User: One leucine on this target, next to an aspartate, sits against both helix 2 and helix 3 of a 79-residue minibinder. The target is a lipid/polyisoprenoid-binding YceI-like domain-containing protein from a Marinimicrobia bacterium.

Target sequence: MNRFIFCLFIGFGFSQTMGLSTSKINYHGSHPLHSWIGTSSEAAGQITYDADTNSGTVTVEVALTSFDSRISSRDSNMLYYTDALDYPIVRFVSTNIEIYGDSLKINGDLSFHGVTKNINSVAIVNFDDGIEVAGSFAIELSDFNVKRPTFLLMQIANTIKIDYAFQAEK

Starting binder: SMSFEELIAKLREIYERIRRQGKTYPADVGEAYKIIYKLLEKMPPDDPKAQEVKRILRRITSGDDFEEVLERILDILER

Modelled complex:
């Protein structure tokens, strides 16, 4: 008696969604007389990666209250000038990620101060133990309608440099 | 990260420190504001207490006594 075993192979493309296990974001502010760094380790988000298509996505959210510049009055001024009462969360959503070996070209929508702008970033990626991404970009405060405070008759720089490092684990 | 109750306790510590010092330093103001913003973040957006605190923060002027402002905020949040 022949039993016909019908095996239906349904091929699914597998995309892994991984939450951030660690995060670090630095913003670099400056004034003609000095510069400073504000650091957050409290960003949250998700990374997806599809090995079959070599493609992925990133979403990141970070509260402005999580940034520490080591001077409390500087941090409270940042919260005031960014209108953190109304816009407490900075959000990034990737729109395109190009992967070239261990290099990334990332485009995405940054929402900051009630304004959404597409930005680009270059990064390095490592897939050896989960996903590690480290990169940088810059923003112009005027692009986000952020008022630039004046100290000693001089404004802080309009350009804010950002660097970041994220880990996501399986 | 600090709980809502821990943040309230820290804000009260700052208030009591200002009272003991008899003077308000910029660092005390900065620290208090950071805590207040974190407290508001943990509250529902439509919470009447959060709305009242936000109104206070939006109306602060250089002529206001920060110790008195902080007392009002603590009274709202500790109800």
């Amino acid at each position: 008696m022949n039993r016909f075993i019908f095996c239906l192979f349904i091929g699914f493309g597998f995309s892994q969604t991984m939450g951030l296990s660690t995060s670090k974001i630095n913003y670099h502010g400056s004034h003609p007389l000095h510069s400073w760094i504000g650091t957050s380790s409290e960003a949250a988000g998700q990374i997806t990666y599809d090995a079959d298509t070599n493609s992925g996505t990133v979403t990141v959210e970070v509260a402005l209250t999580s940034f520490d510049s080591r001077i409390s009055s500087r941090d409270s001024n940042m919260l005031y000038y960014t209108d953190a009462l109304d816009y407490p969360i900075v959000r990034f959503v990737s729109t395109n990620i190009e992967i070239y070996g261990d290099s990334l070209k990332i485009n995405g929508d940054l929402s900051f101060h009630g304004v959404t702008k597409n930005i680009n970033s270059v990064a390095i990626v490592n897939f050896d133990d989960g996903i590690e991404v480290a990169g940088s970009f810059a923003i112009e405060l005027s692009d986000f309608n952020v008022k630039r405070p004046t100290f000693l008759l001089m404004q802080i720089a309009n350009t804010i440099k950002i660097d970041y490092a994220f880990q996501a684990e399986k | 990260s600090m709980s809502f109750e821990e943040l309230i306790a820290k804000l009260r510590e700052i208030y009591e420190r200002i009272r003991r010092q008899g003077k308000t330093y910029p660092a005390d103001v900065g620290e208090a504001y950071k805590i207040i913003y974190k407290l508001l973040e943990k509250m529902p957006p439509d919470d009447p207490k959060a709305q009242e605190v936000k109104r206070i923060l939006r109306r602060i002027t250089s002529g206001d006594d920060f110790e008195e402002v902080l007392e009002r905020i603590l009274d709202i949040l500790e109800r």

Model: That leucine is the target's L85. All structures and binding effects here are computed, not measured. Every mutation is in the binder, and each mutant is compared with the reference, the best design so far.

User: K38, in helix 2, rests against the target's T65. Does K to L at position 38 make the binder bind better?

Model: No, it is predicted to bind far worse, with no reliable bound structure. Lysine's length or charged tip probably suits this polar spot better than a short, branched hydrocarbon.

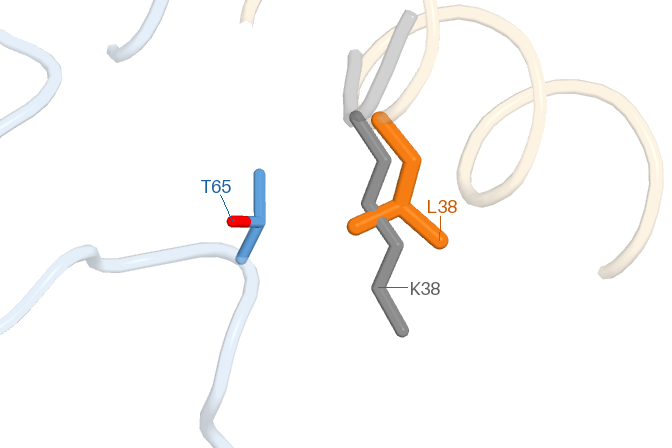
K to L at position 38 beside the target's T65, with the old side chain gray, the new one orange and target residues blue. Throughout, dashed lines are the polar contacts of just the one model drawn; the text counts only contacts that most of the models share.

User: K34 touches the target's S72 and forms a salt bridge with D75, while L57, in helix 3, meets L85. Are K to R at position 34 and L to A at position 57 likely to reinforce the interaction?

Model: No, it is likely to be badly undermined, and the binder's placement becomes uncertain. Arginine keeps the charge but is bulkier, and alanine offers L85 little surface. Either could be responsible.

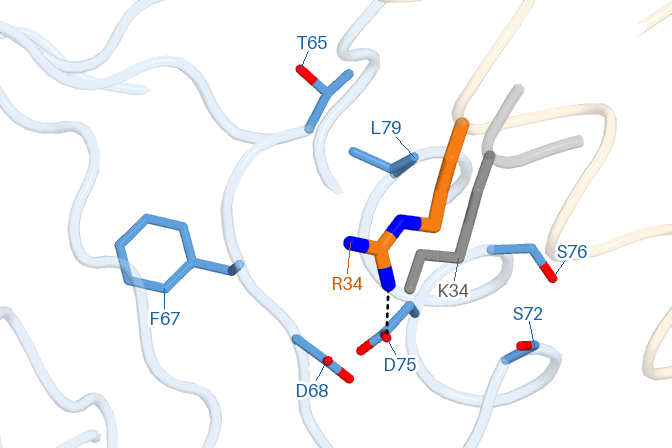
K to R at position 34, near the target's S72 and D75.

User: L40 grazes the target's L85, and L57 lies against it. True or false: L to R at position 40 with L to F at position 57 makes a weaker binder.

Model: True, it is predicted to be much weaker, with no convincing docked arrangement. A charge and a rigid ring may each fit poorly around that leucine.

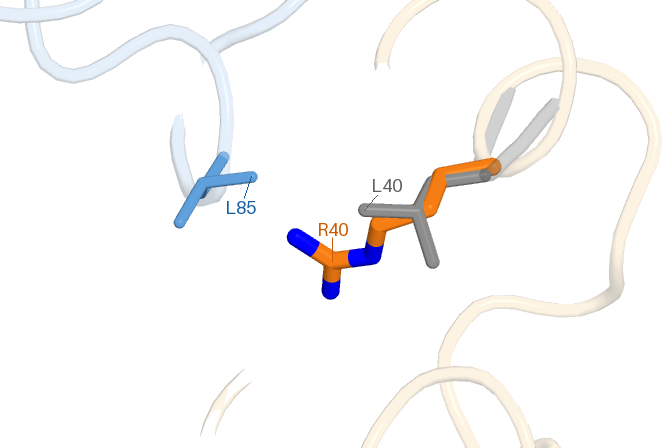
L to R at position 40 near the target's L85, with the mutant overlaid on the reference pose.

User: E41 hydrogen-bonds to the target's T65. Is binding lost with E to L at position 41?

Model: No, predicted binding is gained, and this mutant becomes the reference. L41 settles against the target's P88 and I89. Covering those nonpolar side chains probably repays the lost hydrogen bond.

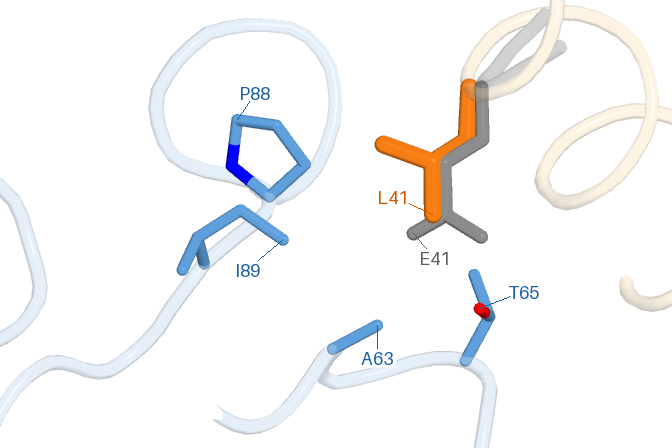
E to L at position 41, among the target's T65, P88 and I89.

User: Y37 lies across the target's T65, L79, A84 and L85, and R58 forms a salt bridge with D86. Predict how Y to F at position 37 and R to L at position 58 affect complex formation.

Model: It is predicted to be strongly disfavored, leaving no trustworthy pose. Phenylalanine keeps the ring but drops the hydroxyl, and leucine cannot pair with an aspartate. The two losses cannot be told apart here.

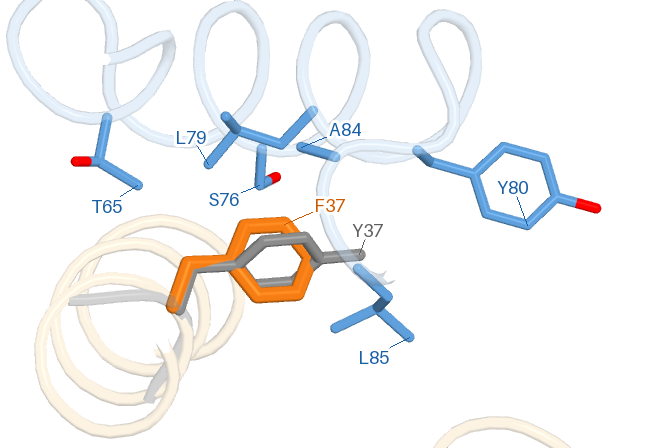
Y to F at position 37 near the target's L79, A84 and L85, with the mutant overlaid on the reference pose.

User: P26 just brushes the target's S73, and G63, in a loop, makes no lasting contact. Do P to I at position 26 and G to K at position 63 improve binding, or are they a liability?

Model: They improve predicted binding, and both join L41 in the reference. I26 rests against S73, while K63 stays clear of the target. The fuller contact may help, though neither mutation is tested alone.

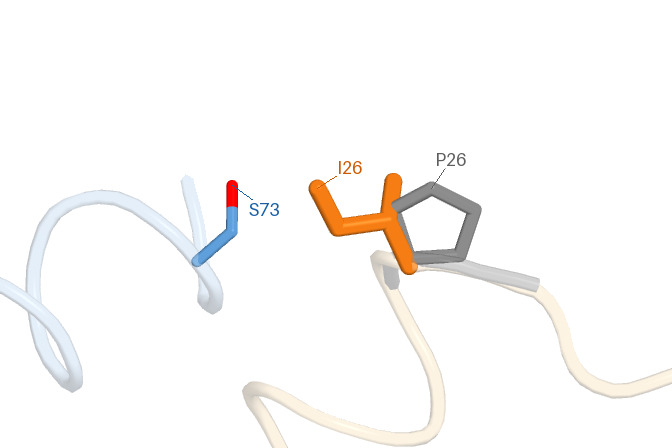
P to I at position 26, beside the target's S73.

User: K34 pairs with the target's D75 and touches S72, and K54 skims L85. Do K to H at position 34 and K to W at position 54 make the binder bind better?

Model: No, predicted binding is far worse, and no dependable complex emerges. Histidine is shorter and mostly uncharged, so it may give up the salt bridge, while tryptophan could crowd L85.

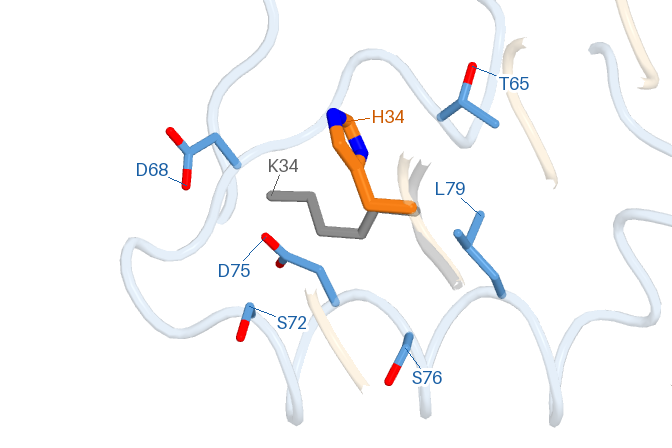
K to H at position 34 near the target's S72 and D75, with the mutant overlaid on the reference pose.

User: E31 now only grazes the target's S72, while R58 touches L85 and pairs with D86. Are E to R at position 31 and R to N at position 58 likely to reinforce the interaction?

Model: No, it is likely to be severely undermined, with the binding pose left in doubt. Asparagine lacks arginine's reach and charge, though the charge reversal at position 31 may also contribute.

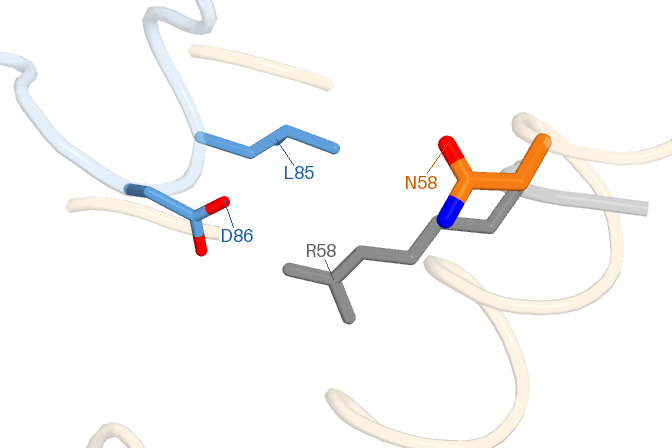
R to N at position 58, by the target's L85 and D86.

User: L57 sits against the target's L85. True or false: L to Y at position 57, alone, makes a weaker binder.

Model: True, it becomes much weaker in the prediction. Y57 still meets L85, and the binder's Y37 picks up the target's T65, but L41 loses the target's I89. The ring seems to shift the binder, suggesting that this spot needs leucine's particular shape.

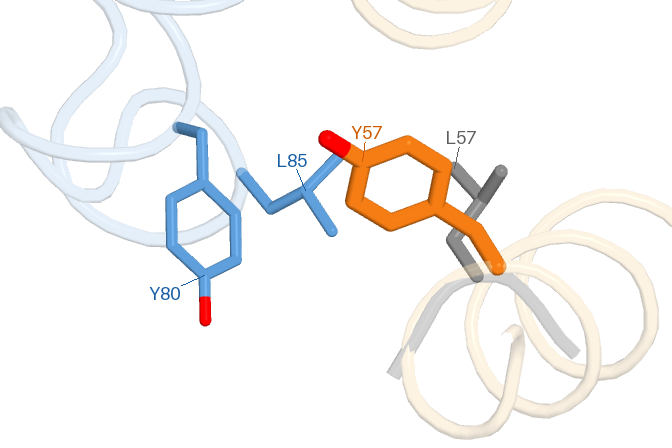
L to Y at position 57, near the target's Y80 and L85.

User: A27 makes a backbone hydrogen bond to the target's S72, and V29 has no stable contact. Is binding lost with A to E at position 27 and V to S at position 29?

Model: No, the model shows a gain, and both mutations enter the reference. E27 keeps the backbone bond, and S29 stays off the target, so the contacts do not explain the improvement.

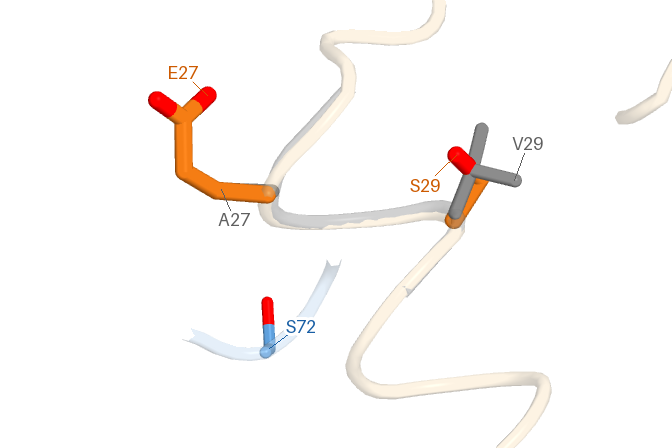
A to E at position 27 and V to S at position 29, with the target's S72.

User: Y15, in helix 1, has no regular target contact, and Y33 leans on the target's S76. Predict the effect of Y to L at position 15 and Y to K at position 33 on complex formation.

Model: It is predicted to be roughly unaffected, so the reference stays. L15 remains off the interface, and K33 still reaches S76, suggesting that a ring is optional there. The binder's E27 trades its hydrogen bond to the target's S72 for simple contact, and K34 leaves S72 and bonds to the backbone of the target's F67.

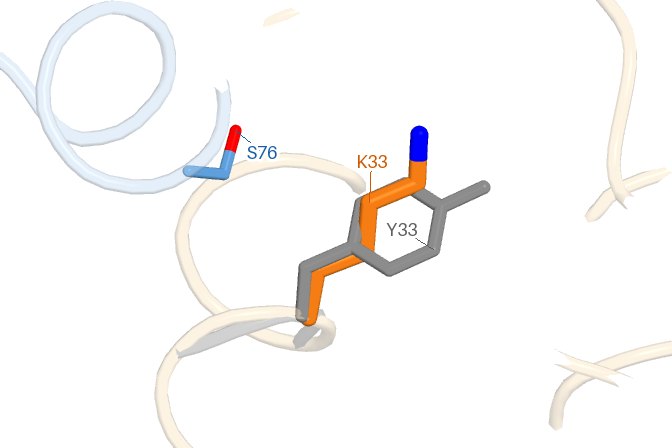
Y to K at position 33, beside the target's S76.

User: G30 lightly touches the target's S72, S73 and S76, and R58 pairs with D86. Do G to Q at position 30 and R to K at position 58 improve binding, or are they a liability?

Model: They are a large predicted liability, with no credible bound arrangement. Glutamine may not fit where glycine lets the helix approach closely, and lysine may not reproduce arginine's hydrogen-bonding geometry.

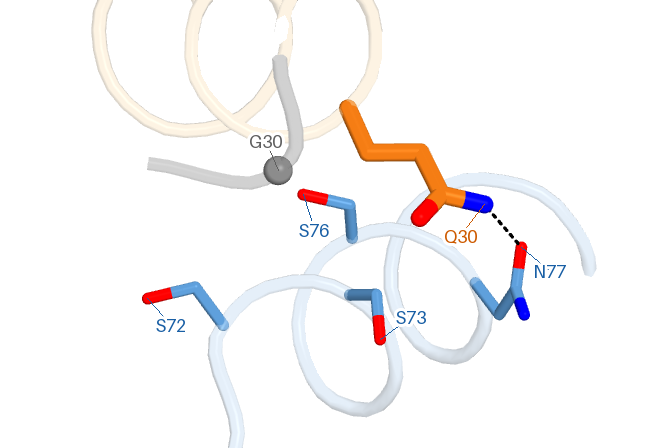
G to Q at position 30, facing the target's S72, S73 and S76.

User: E31 brushes the target's S72, and L57 meets L85. Do E to A at position 31 and L to D at position 57 make the binder bind better?

Model: No, it is expected to bind far worse. A31 makes a backbone hydrogen bond to S72, but D57 lets go of L85. The binder's L40 and R59 pick up the target's L85 and Y80, while its Y33, L41 and R58 lose S76, I89 and the D86 salt bridge, respectively. An acid facing a leucine, close to another acid, plausibly unsettles the interface.

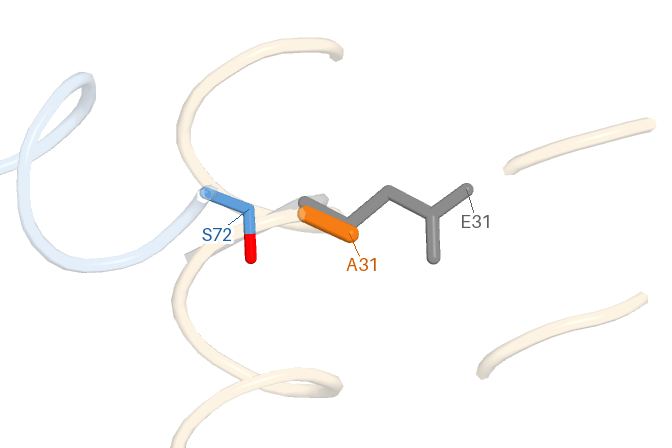
E to A at position 31, next to the target's S72.

User: Y33 contacts the target's S76, and L57 contacts L85. Are Y to K at position 33 and L to K at position 57 likely to reinforce the interaction?

Model: No, it is likely to be heavily undermined. Both lysines keep those contacts, though the binder's K34 slips off the target's S72. K33 is tolerated alongside L15, so suspicion falls on K57, whose flexible, charged chain may cover L85 poorly.

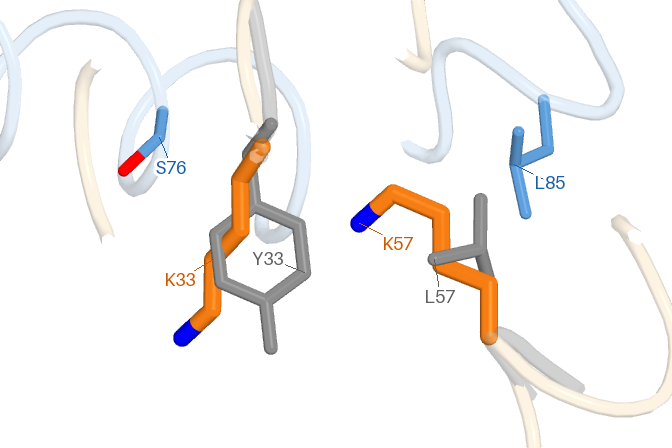
Y to K at position 33 and L to K at position 57, with the target's S76 and L85.

User: K49 and Q51, in helix 3, make no persistent target contact. True or false: K to R at position 49 with Q to I at position 51 makes a weaker binder.

Model: False; predicted binding barely shifts, and the reference stays. Neither new residue engages the target, which probably explains the indifference.

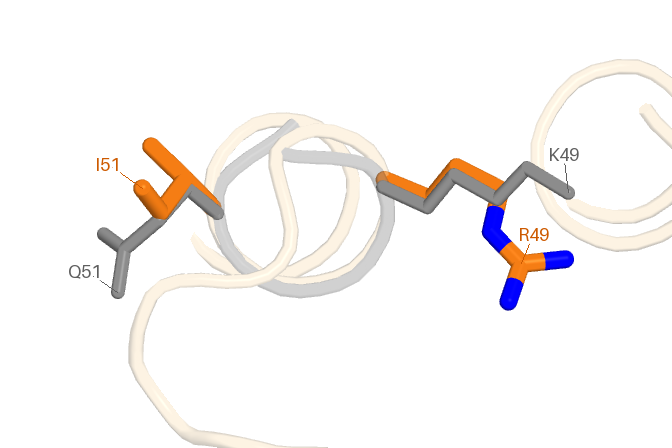
K to R at position 49 and Q to I at position 51, with no target residue close enough to draw.

User: Which design comes out best overall?

Model: The one carrying I26, E27, S29, L41 and K63. It is predicted to bind far better than the starting binder, with a confidently modelled interface.

Final binder: SMSFEELIAKLREIYERIRRQGKTYIEDSGEAYKIIYKLLLKMPPDDPKAQEVKRILRRITSKDDFEEVLERILDILER

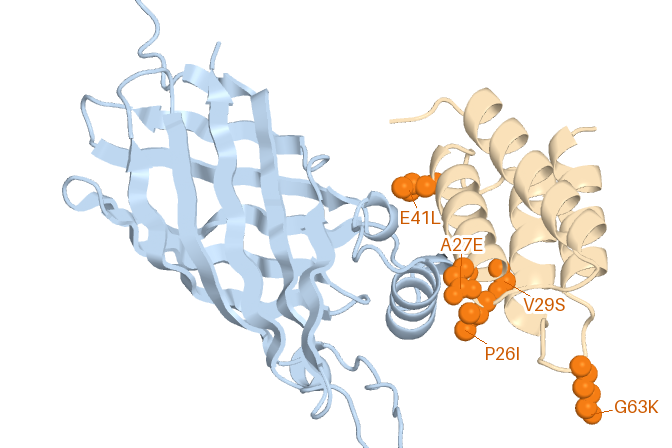
The final complex, with the target pale blue, the binder pale orange and side chains that differ from the start as orange spheres.

User: What does this target want from a binder?

Model: The predictions favor nonpolar cover for its nonpolar patch: the binder's Y37 over L79, A84 and L85, L57 against L85, and L41 on P88 and I89. Around that, they favor K34 and R58 pairing with the target's D75 and D86, and K38 beside T65. Along the target's serines, the best design has I26 on S73, a backbone hydrogen bond from position 27 to S72, a small G30, and Y33 on S76, where lysine also seems acceptable.

The clearest changes to avoid are leucine at position 38 and tyrosine at position 57. Every other mutant that replaces L57, or replaces K34 or R58, also fares far worse in the predictions, even when the charge is kept, though each carries a second mutation that may share the blame.